User: I have an antibody Fv and its target, a bacterial XRE family transcriptional regulator.

Target: MTIDLHQWSEITPEGYLLLRKLLGSQGEVANLLGLTTATICLRERGKIQIKREAWLAIVALCREMLDEPNGGPEADQG

Starting design: VH: QVQLQQPGAELVKPGASVKLSCKASGYTSTRDHMHWVKQRPGHGLEWIGEISMRTLYANYNEKIQKKATLTADKSSSTAFMQLSSLTSEDSAVYYCARGIGSKGIDVWGAGTTVTVSS VL: DILLTQSPAILSVSPGERVSFSCRASQSVLNLLHWYQQRTNGSPRLLIKYATTLASGIPSRFSGSGSGTDFTLSINSVESEDIANYYCQQVYDDPLTFGSGTKLEIK

How does the antibody sit?

Reply: The structures and outcomes here all come from prediction, not measurement, so real binding may differ. Antibody residues are marked HC (heavy chain) or LC (light chain) and numbered sequentially along each chain; unmarked residues are the target's.

HC Ser102, HC Lys103, LC Leu32 and LC Val91 gather around the helical residue Lys21. HC His33, HC Ser52 and HC Thr55 hydrogen-bond to Glu28, while HC Tyr57 lies against Gly27 and Glu28. HC Arg54 forms a salt bridge with Glu68, and LC Asp93 with Arg45.

User: What do HC S29L and LC Y50F do?

Reply: The modelled interaction gets stronger, and this mutant becomes the current lead. HC Ser29 hydrogen-bonds to the backbone of Asn70, whereas leucine rests against that residue. LC Phe50 reaches Met1, where the tyrosine has no steady contact. Added nonpolar contact may help, but this pair alone cannot show which change matters.

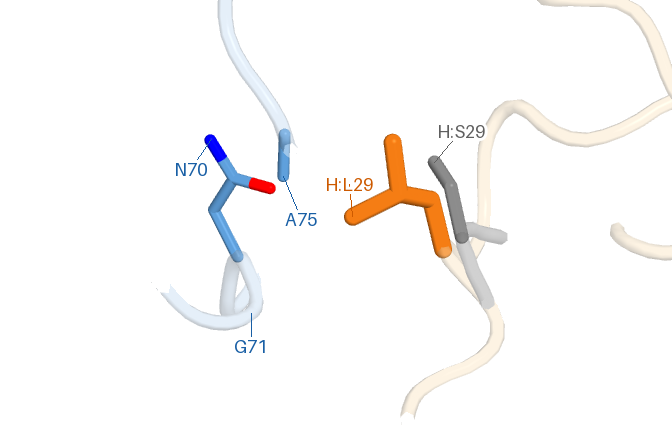
HC S29L near Asn70 and Gly71, with the old side chain gray, the new one orange and target residues blue. Dashes in these pictures mark polar contacts in a single prediction; a bond that most other predictions lack is treated as absent in the text.

User: What about HC R54A with LC L32S?

Reply: The modelled interaction gets much weaker, so neither is kept. In the current lead, HC Arg54 touches Met65 and pairs with Glu68, while LC Leu32 covers Leu18 and Lys21. The mutant cannot be placed reliably, so its contacts are unknown. Shortening both side chains plausibly removes support from separate parts of the site.

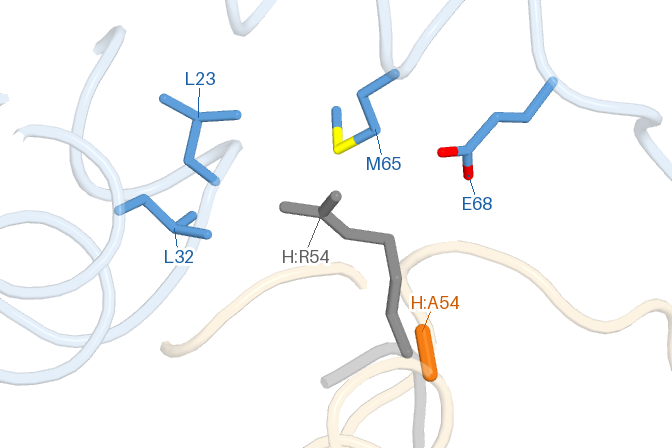
HC R54A, laid onto the earlier design's pose, near Met65 and Glu68.

User: And HC K103L?

Reply: This strengthens the modelled interaction and gives the new current lead. The lysine in CDR-H3 touches Lys21; leucine touches Leu22 as well. HC Ser102 also trades a hydrogen bond to Lys21 for close contact with it. Leucine probably suits this spot because it offers nonpolar surface without putting a positive charge beside the target's lysine.

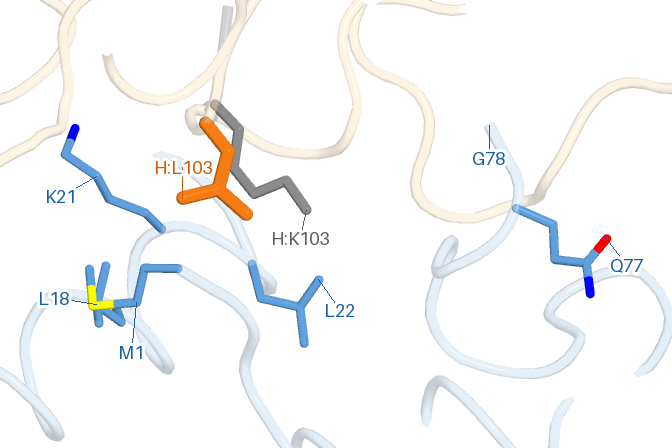
HC K103L beside Leu18, Lys21 and Leu22.

User: How does LC L32G with LC D93N fare?

Reply: The modelled interaction becomes far weaker, and the current lead stands. Glycine gives up the leucine's contacts with Leu18 and Lys21, and neutral asparagine loses the salt bridge to Arg45. LC Tyr92 picks up contact with Leu18 and Lys21, apparently without compensating. Either loss could be responsible.

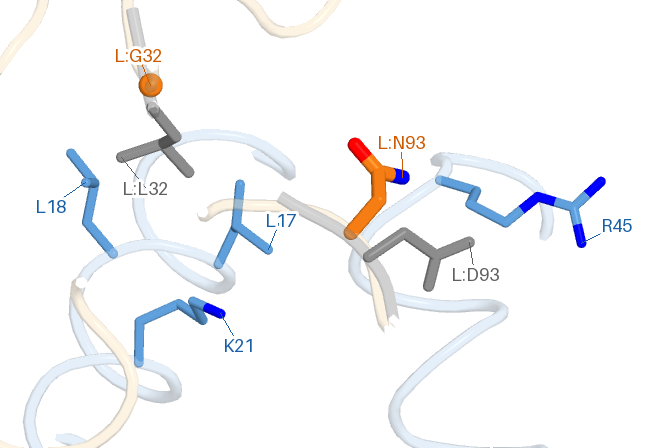
LC L32G and LC D93N with Leu18, Lys21 and Arg45.

User: What happens with HC R31N and HC T55R?

Reply: The modelled interaction stays about the same, so neither is adopted. HC Asn31 keeps the arginine's contact with Met65 and adds hydrogen bonds to the backbone of Leu22 and Leu23. HC Arg55 replaces threonine's hydrogen bond to Glu28 with a salt bridge and reaches Leu32, while HC Arg54 leaves Met65. Gains and losses may cancel.

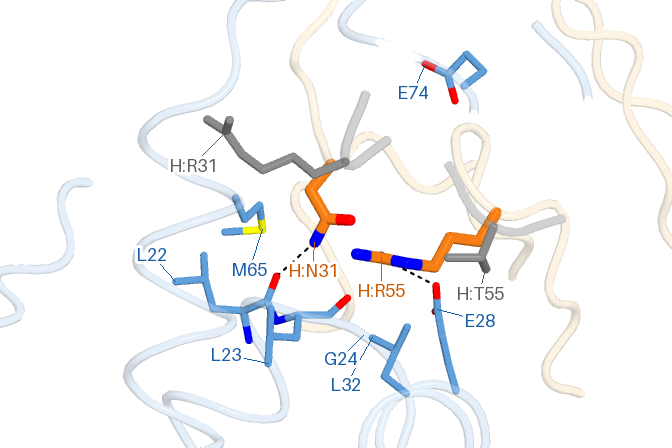
HC R31N and HC T55R among Leu22, Leu23, Glu28 and Met65.

User: Does LC N31L make a difference?

Reply: It leaves the modelled interaction essentially unchanged and is not kept. Leucine reaches Met1, where asparagine has no steady partner, and HC Arg31 gains a hydrogen bond to the Leu66 backbone. Met1 sits at the chain's end and may be too mobile to reward contact.

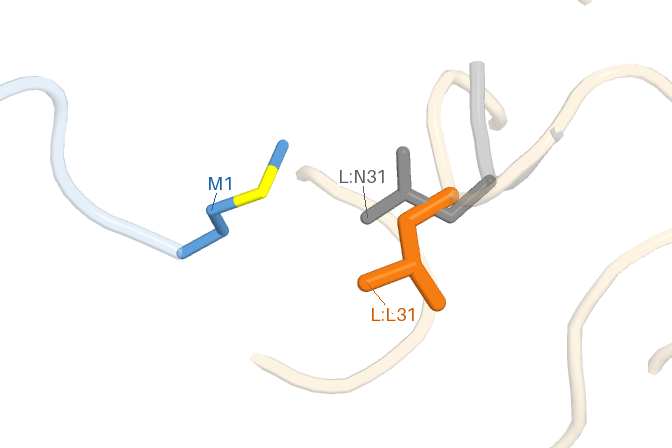
LC N31L next to Met1.

User: What about HC R31K with HC Y57N?

Reply: This pair weakens the modelled interaction sharply and is dropped. HC Lys31 keeps Met65, adds contact with Glu68 and Asn70, and hydrogen-bonds to the backbone of Met65 and Glu68. However, HC Asn57 retains only Glu28, losing the ring's contact with Gly27, and HC Ser102 loses its bond to Ser25. The missing ring is a plausible cause, though the changes are not separated.

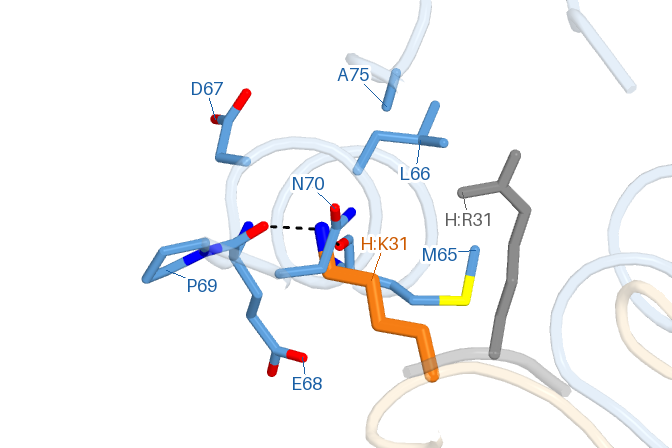
HC R31K near Met65, Glu68 and Asn70.

User: And HC E50D with LC F50V?

Reply: There is no appreciable shift in the modelled interaction, so the current lead remains. HC Glu50 only grazes Ser25, as LC Phe50 does Met1, and the shorter replacements have no steady partners. Contacts reshuffle around HC Thr30 and HC Ser102, but both mutated positions seem peripheral.

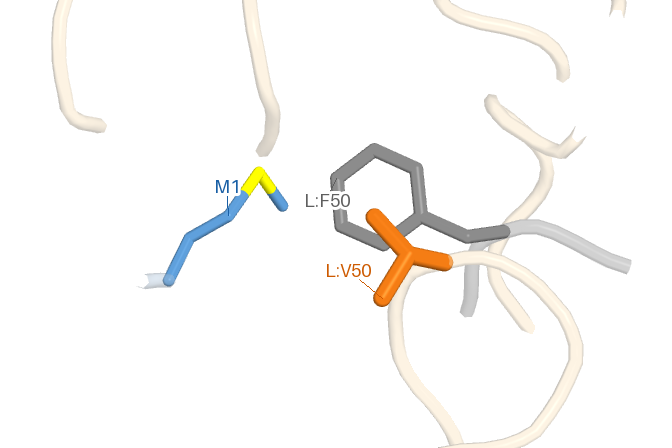
LC F50V near Met1.

User: What does HC H33E do?

Reply: The modelled interaction gets weaker, and the histidine stays. It lies against Gly24 and hydrogen-bonds to Glu28, whereas glutamate loses those contacts and brings a negative charge close to Glu28. The antibody shifts, and HC Arg54 leaves Met65. Repulsion between the acids is the likely explanation.

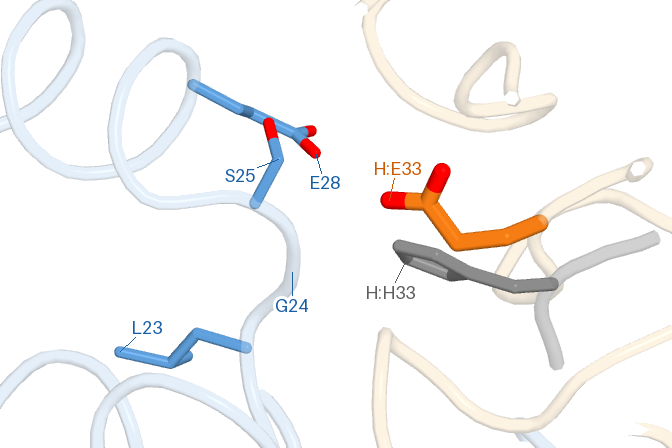
HC H33E with Gly24 and Glu28.

User: How about LC L30N?

Reply: The modelled interaction holds about level, and the change is set aside. Leucine rests against Glu14, while asparagine only brushes it, suggesting that this contact contributes little.

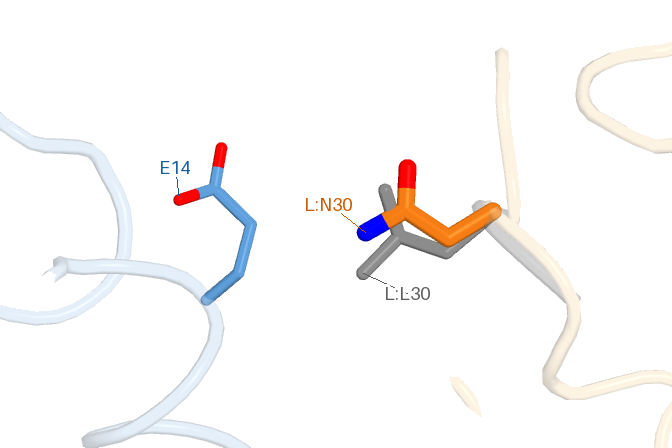
LC L30N beside Glu14.

User: And HC N59T?

Reply: The modelled interaction is much the same, so asparagine remains. Threonine preserves its contact with Ser25 and adds a hydrogen bond there, while HC Tyr57 reaches Asn31. The extra bond brings no clear benefit, perhaps because it merely replaces one with water.

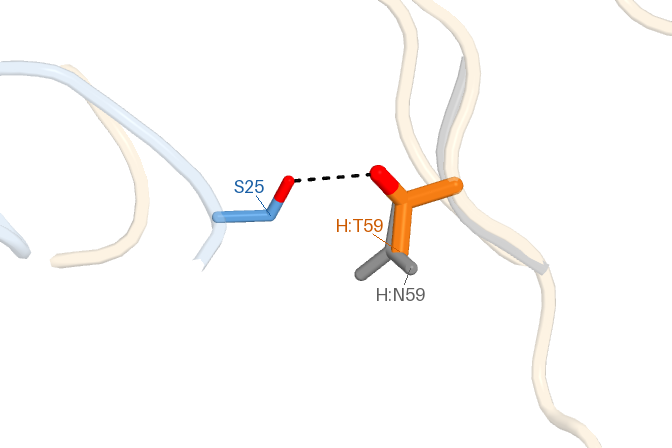
HC N59T next to Ser25.

User: What comes of HC Y57F?

Reply: It has little effect on the modelled interaction and is not carried forward. Phenylalanine lies against Gly27 and Glu28 just as tyrosine does, so the hydroxyl appears dispensable.

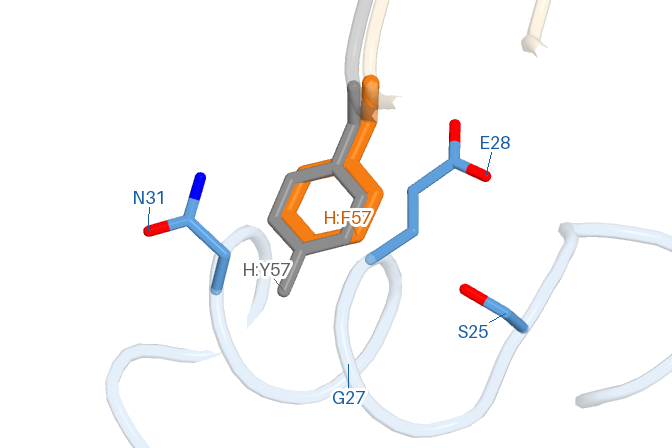
HC Y57F with Gly27, Glu28 and Asn31.

User: What about HC R54L with HC L103F?

Reply: Together they make the modelled interaction weaker, so the current lead is unchanged. HC Leu54 loses the arginine's contact with Met65. HC Phe103 keeps Lys21 and Leu22 and adds Met1, but the antibody's position shifts. The cost could come from the lost arginine, the bulkier ring, or both.

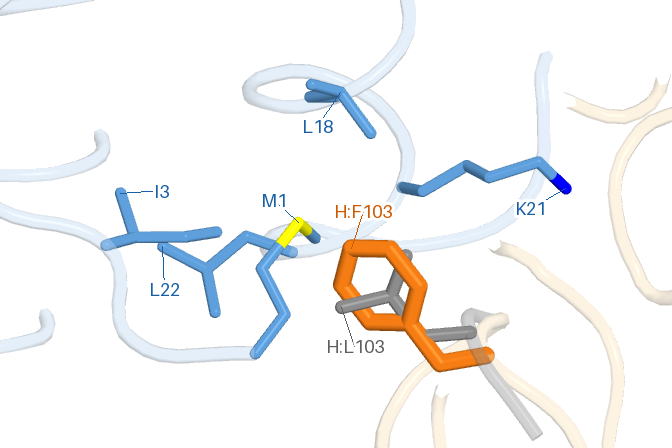
HC L103F near Met1, Lys21 and Leu22.

User: And HC R31T with LC L96W?

Reply: The modelled interaction grows stronger, making this mutant the current lead. HC Thr31 keeps the arginine's contact with Met65 and adds Leu22, a nonpolar pair that may suit its methyl group. LC Trp96 just reaches Lys21, where leucine has no steady contact. Neither change can be credited alone.

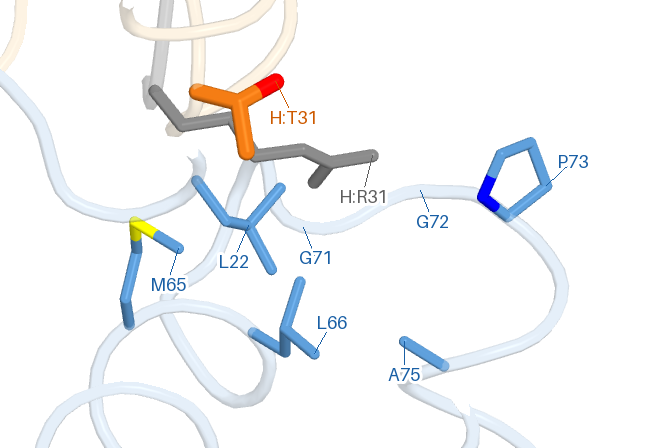
HC R31T with Leu22 and Met65.

User: What does HC Y57V do?

Reply: It weakens the modelled interaction, and tyrosine is retained. In the current lead, the tyrosine spans Gly27, Glu28 and Asn31 and hydrogen-bonds to the Gly27 backbone. Valine touches only Glu28. HC Ser52 also loses its bond to Glu28, and HC Ser102 lets go of Gly24. Since phenylalanine is tolerated, the broad ring probably matters, lying where glycine leaves the helix surface open.

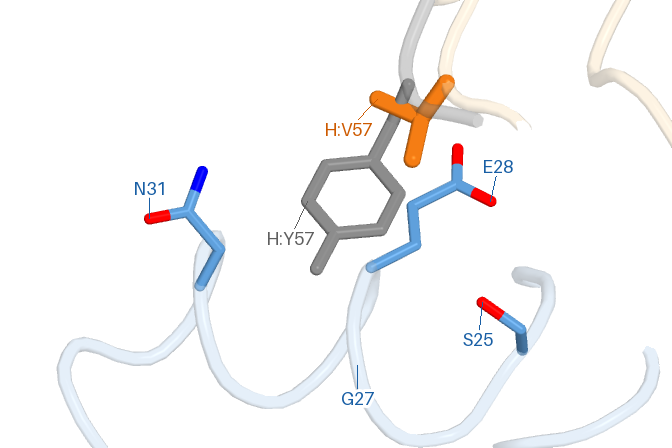
HC Y57V near Gly27, Glu28 and Asn31.

User: What about going back with LC F50Y?

Reply: The modelled interaction hardly moves, and phenylalanine stays. Both rings touch Met1. This hints that HC S29L supplies the gain in their shared mutant, although the surrounding sequence now differs.

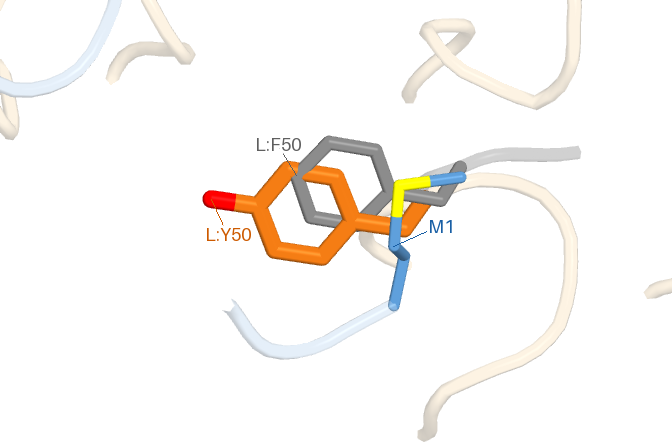
LC F50Y beside Met1.

User: And reverting with HC L103K and LC W96L?

Reply: The modelled interaction gets far weaker, so both reversions are rejected. HC Lys103 still touches Lys21 and Leu22, as leucine does, while LC Leu96 loses the tryptophan's light contact with Lys21. HC Ser102 trades close contact with Lys21 for a hydrogen bond, LC Tyr92 loses its bond to Lys21, and LC Phe50 leaves Met1. The result fits the idea that charge at HC position 103 matters more than reach, though losing tryptophan may contribute.

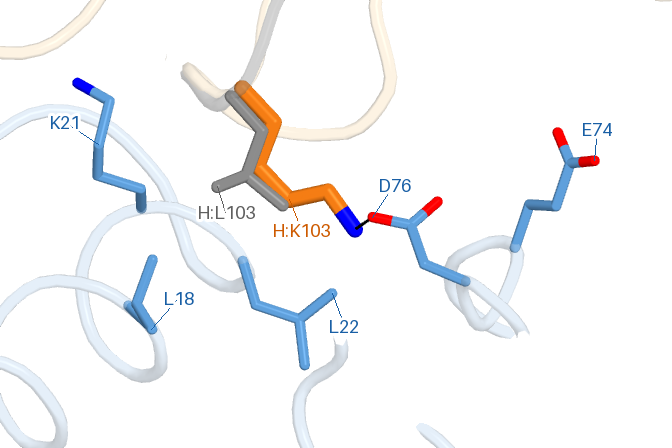
HC L103K with Leu18, Lys21 and Leu22.

User: Which design comes out best overall?

Reply: The current lead, carrying HC S29L, HC R31T, HC K103L, LC Y50F and LC L96W. Its modelled interaction is much stronger than the starting design's, and its interface is confidently predicted.

Final design: VH: QVQLQQPGAELVKPGASVKLSCKASGYTLTTDHMHWVKQRPGHGLEWIGEISMRTLYANYNEKIQKKATLTADKSSSTAFMQLSSLTSEDSAVYYCARGIGSLGIDVWGAGTTVTVSS VL: DILLTQSPAILSVSPGERVSFSCRASQSVLNLLHWYQQRTNGSPRLLIKFATTLASGIPSRFSGSGSGTDFTLSINSVESEDIANYYCQQVYDDPWTFGSGTKLEIK

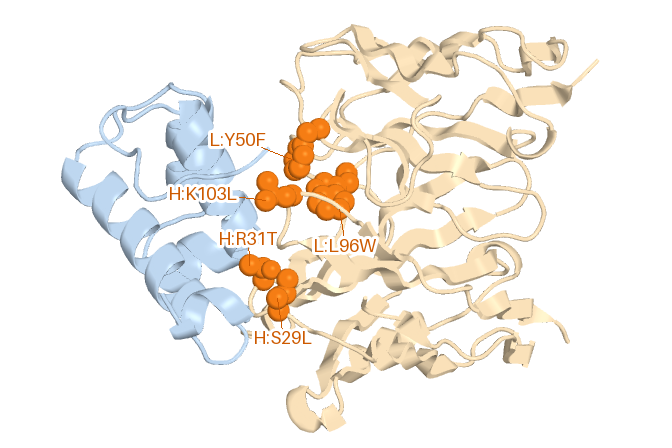
The whole final complex, with the target pale blue, the antibody pale orange and side chains that differ from the start as orange spheres.

User: So what does this target want from a binder?

Reply: The predictions favor uncharged surroundings for Lys21 and Leu22. Leucine at HC position 103 has the clearest support, alongside hydrogen bonds to Lys21 from the backbones of HC Ser102, LC Val91 and LC Tyr92. Around Gly27 and Glu28, they favor an aromatic ring at HC position 57, with HC His33 nearby and the hydroxyls of HC Ser52 and HC Thr55 bonding to the acid.

Support from paired changes is less certain. It favors HC Leu29, HC Thr31 against Leu22 and Met65, and LC Trp96, and argues for keeping LC Leu32 beside Lys21, HC Arg54 opposite Glu68 and LC Asp93 opposite Arg45.

The things to avoid are a positive charge at HC position 103, an acid at HC position 33 and a small side chain at HC position 57. Extra contact with Met1 or Ser25 shows little predicted benefit on its own.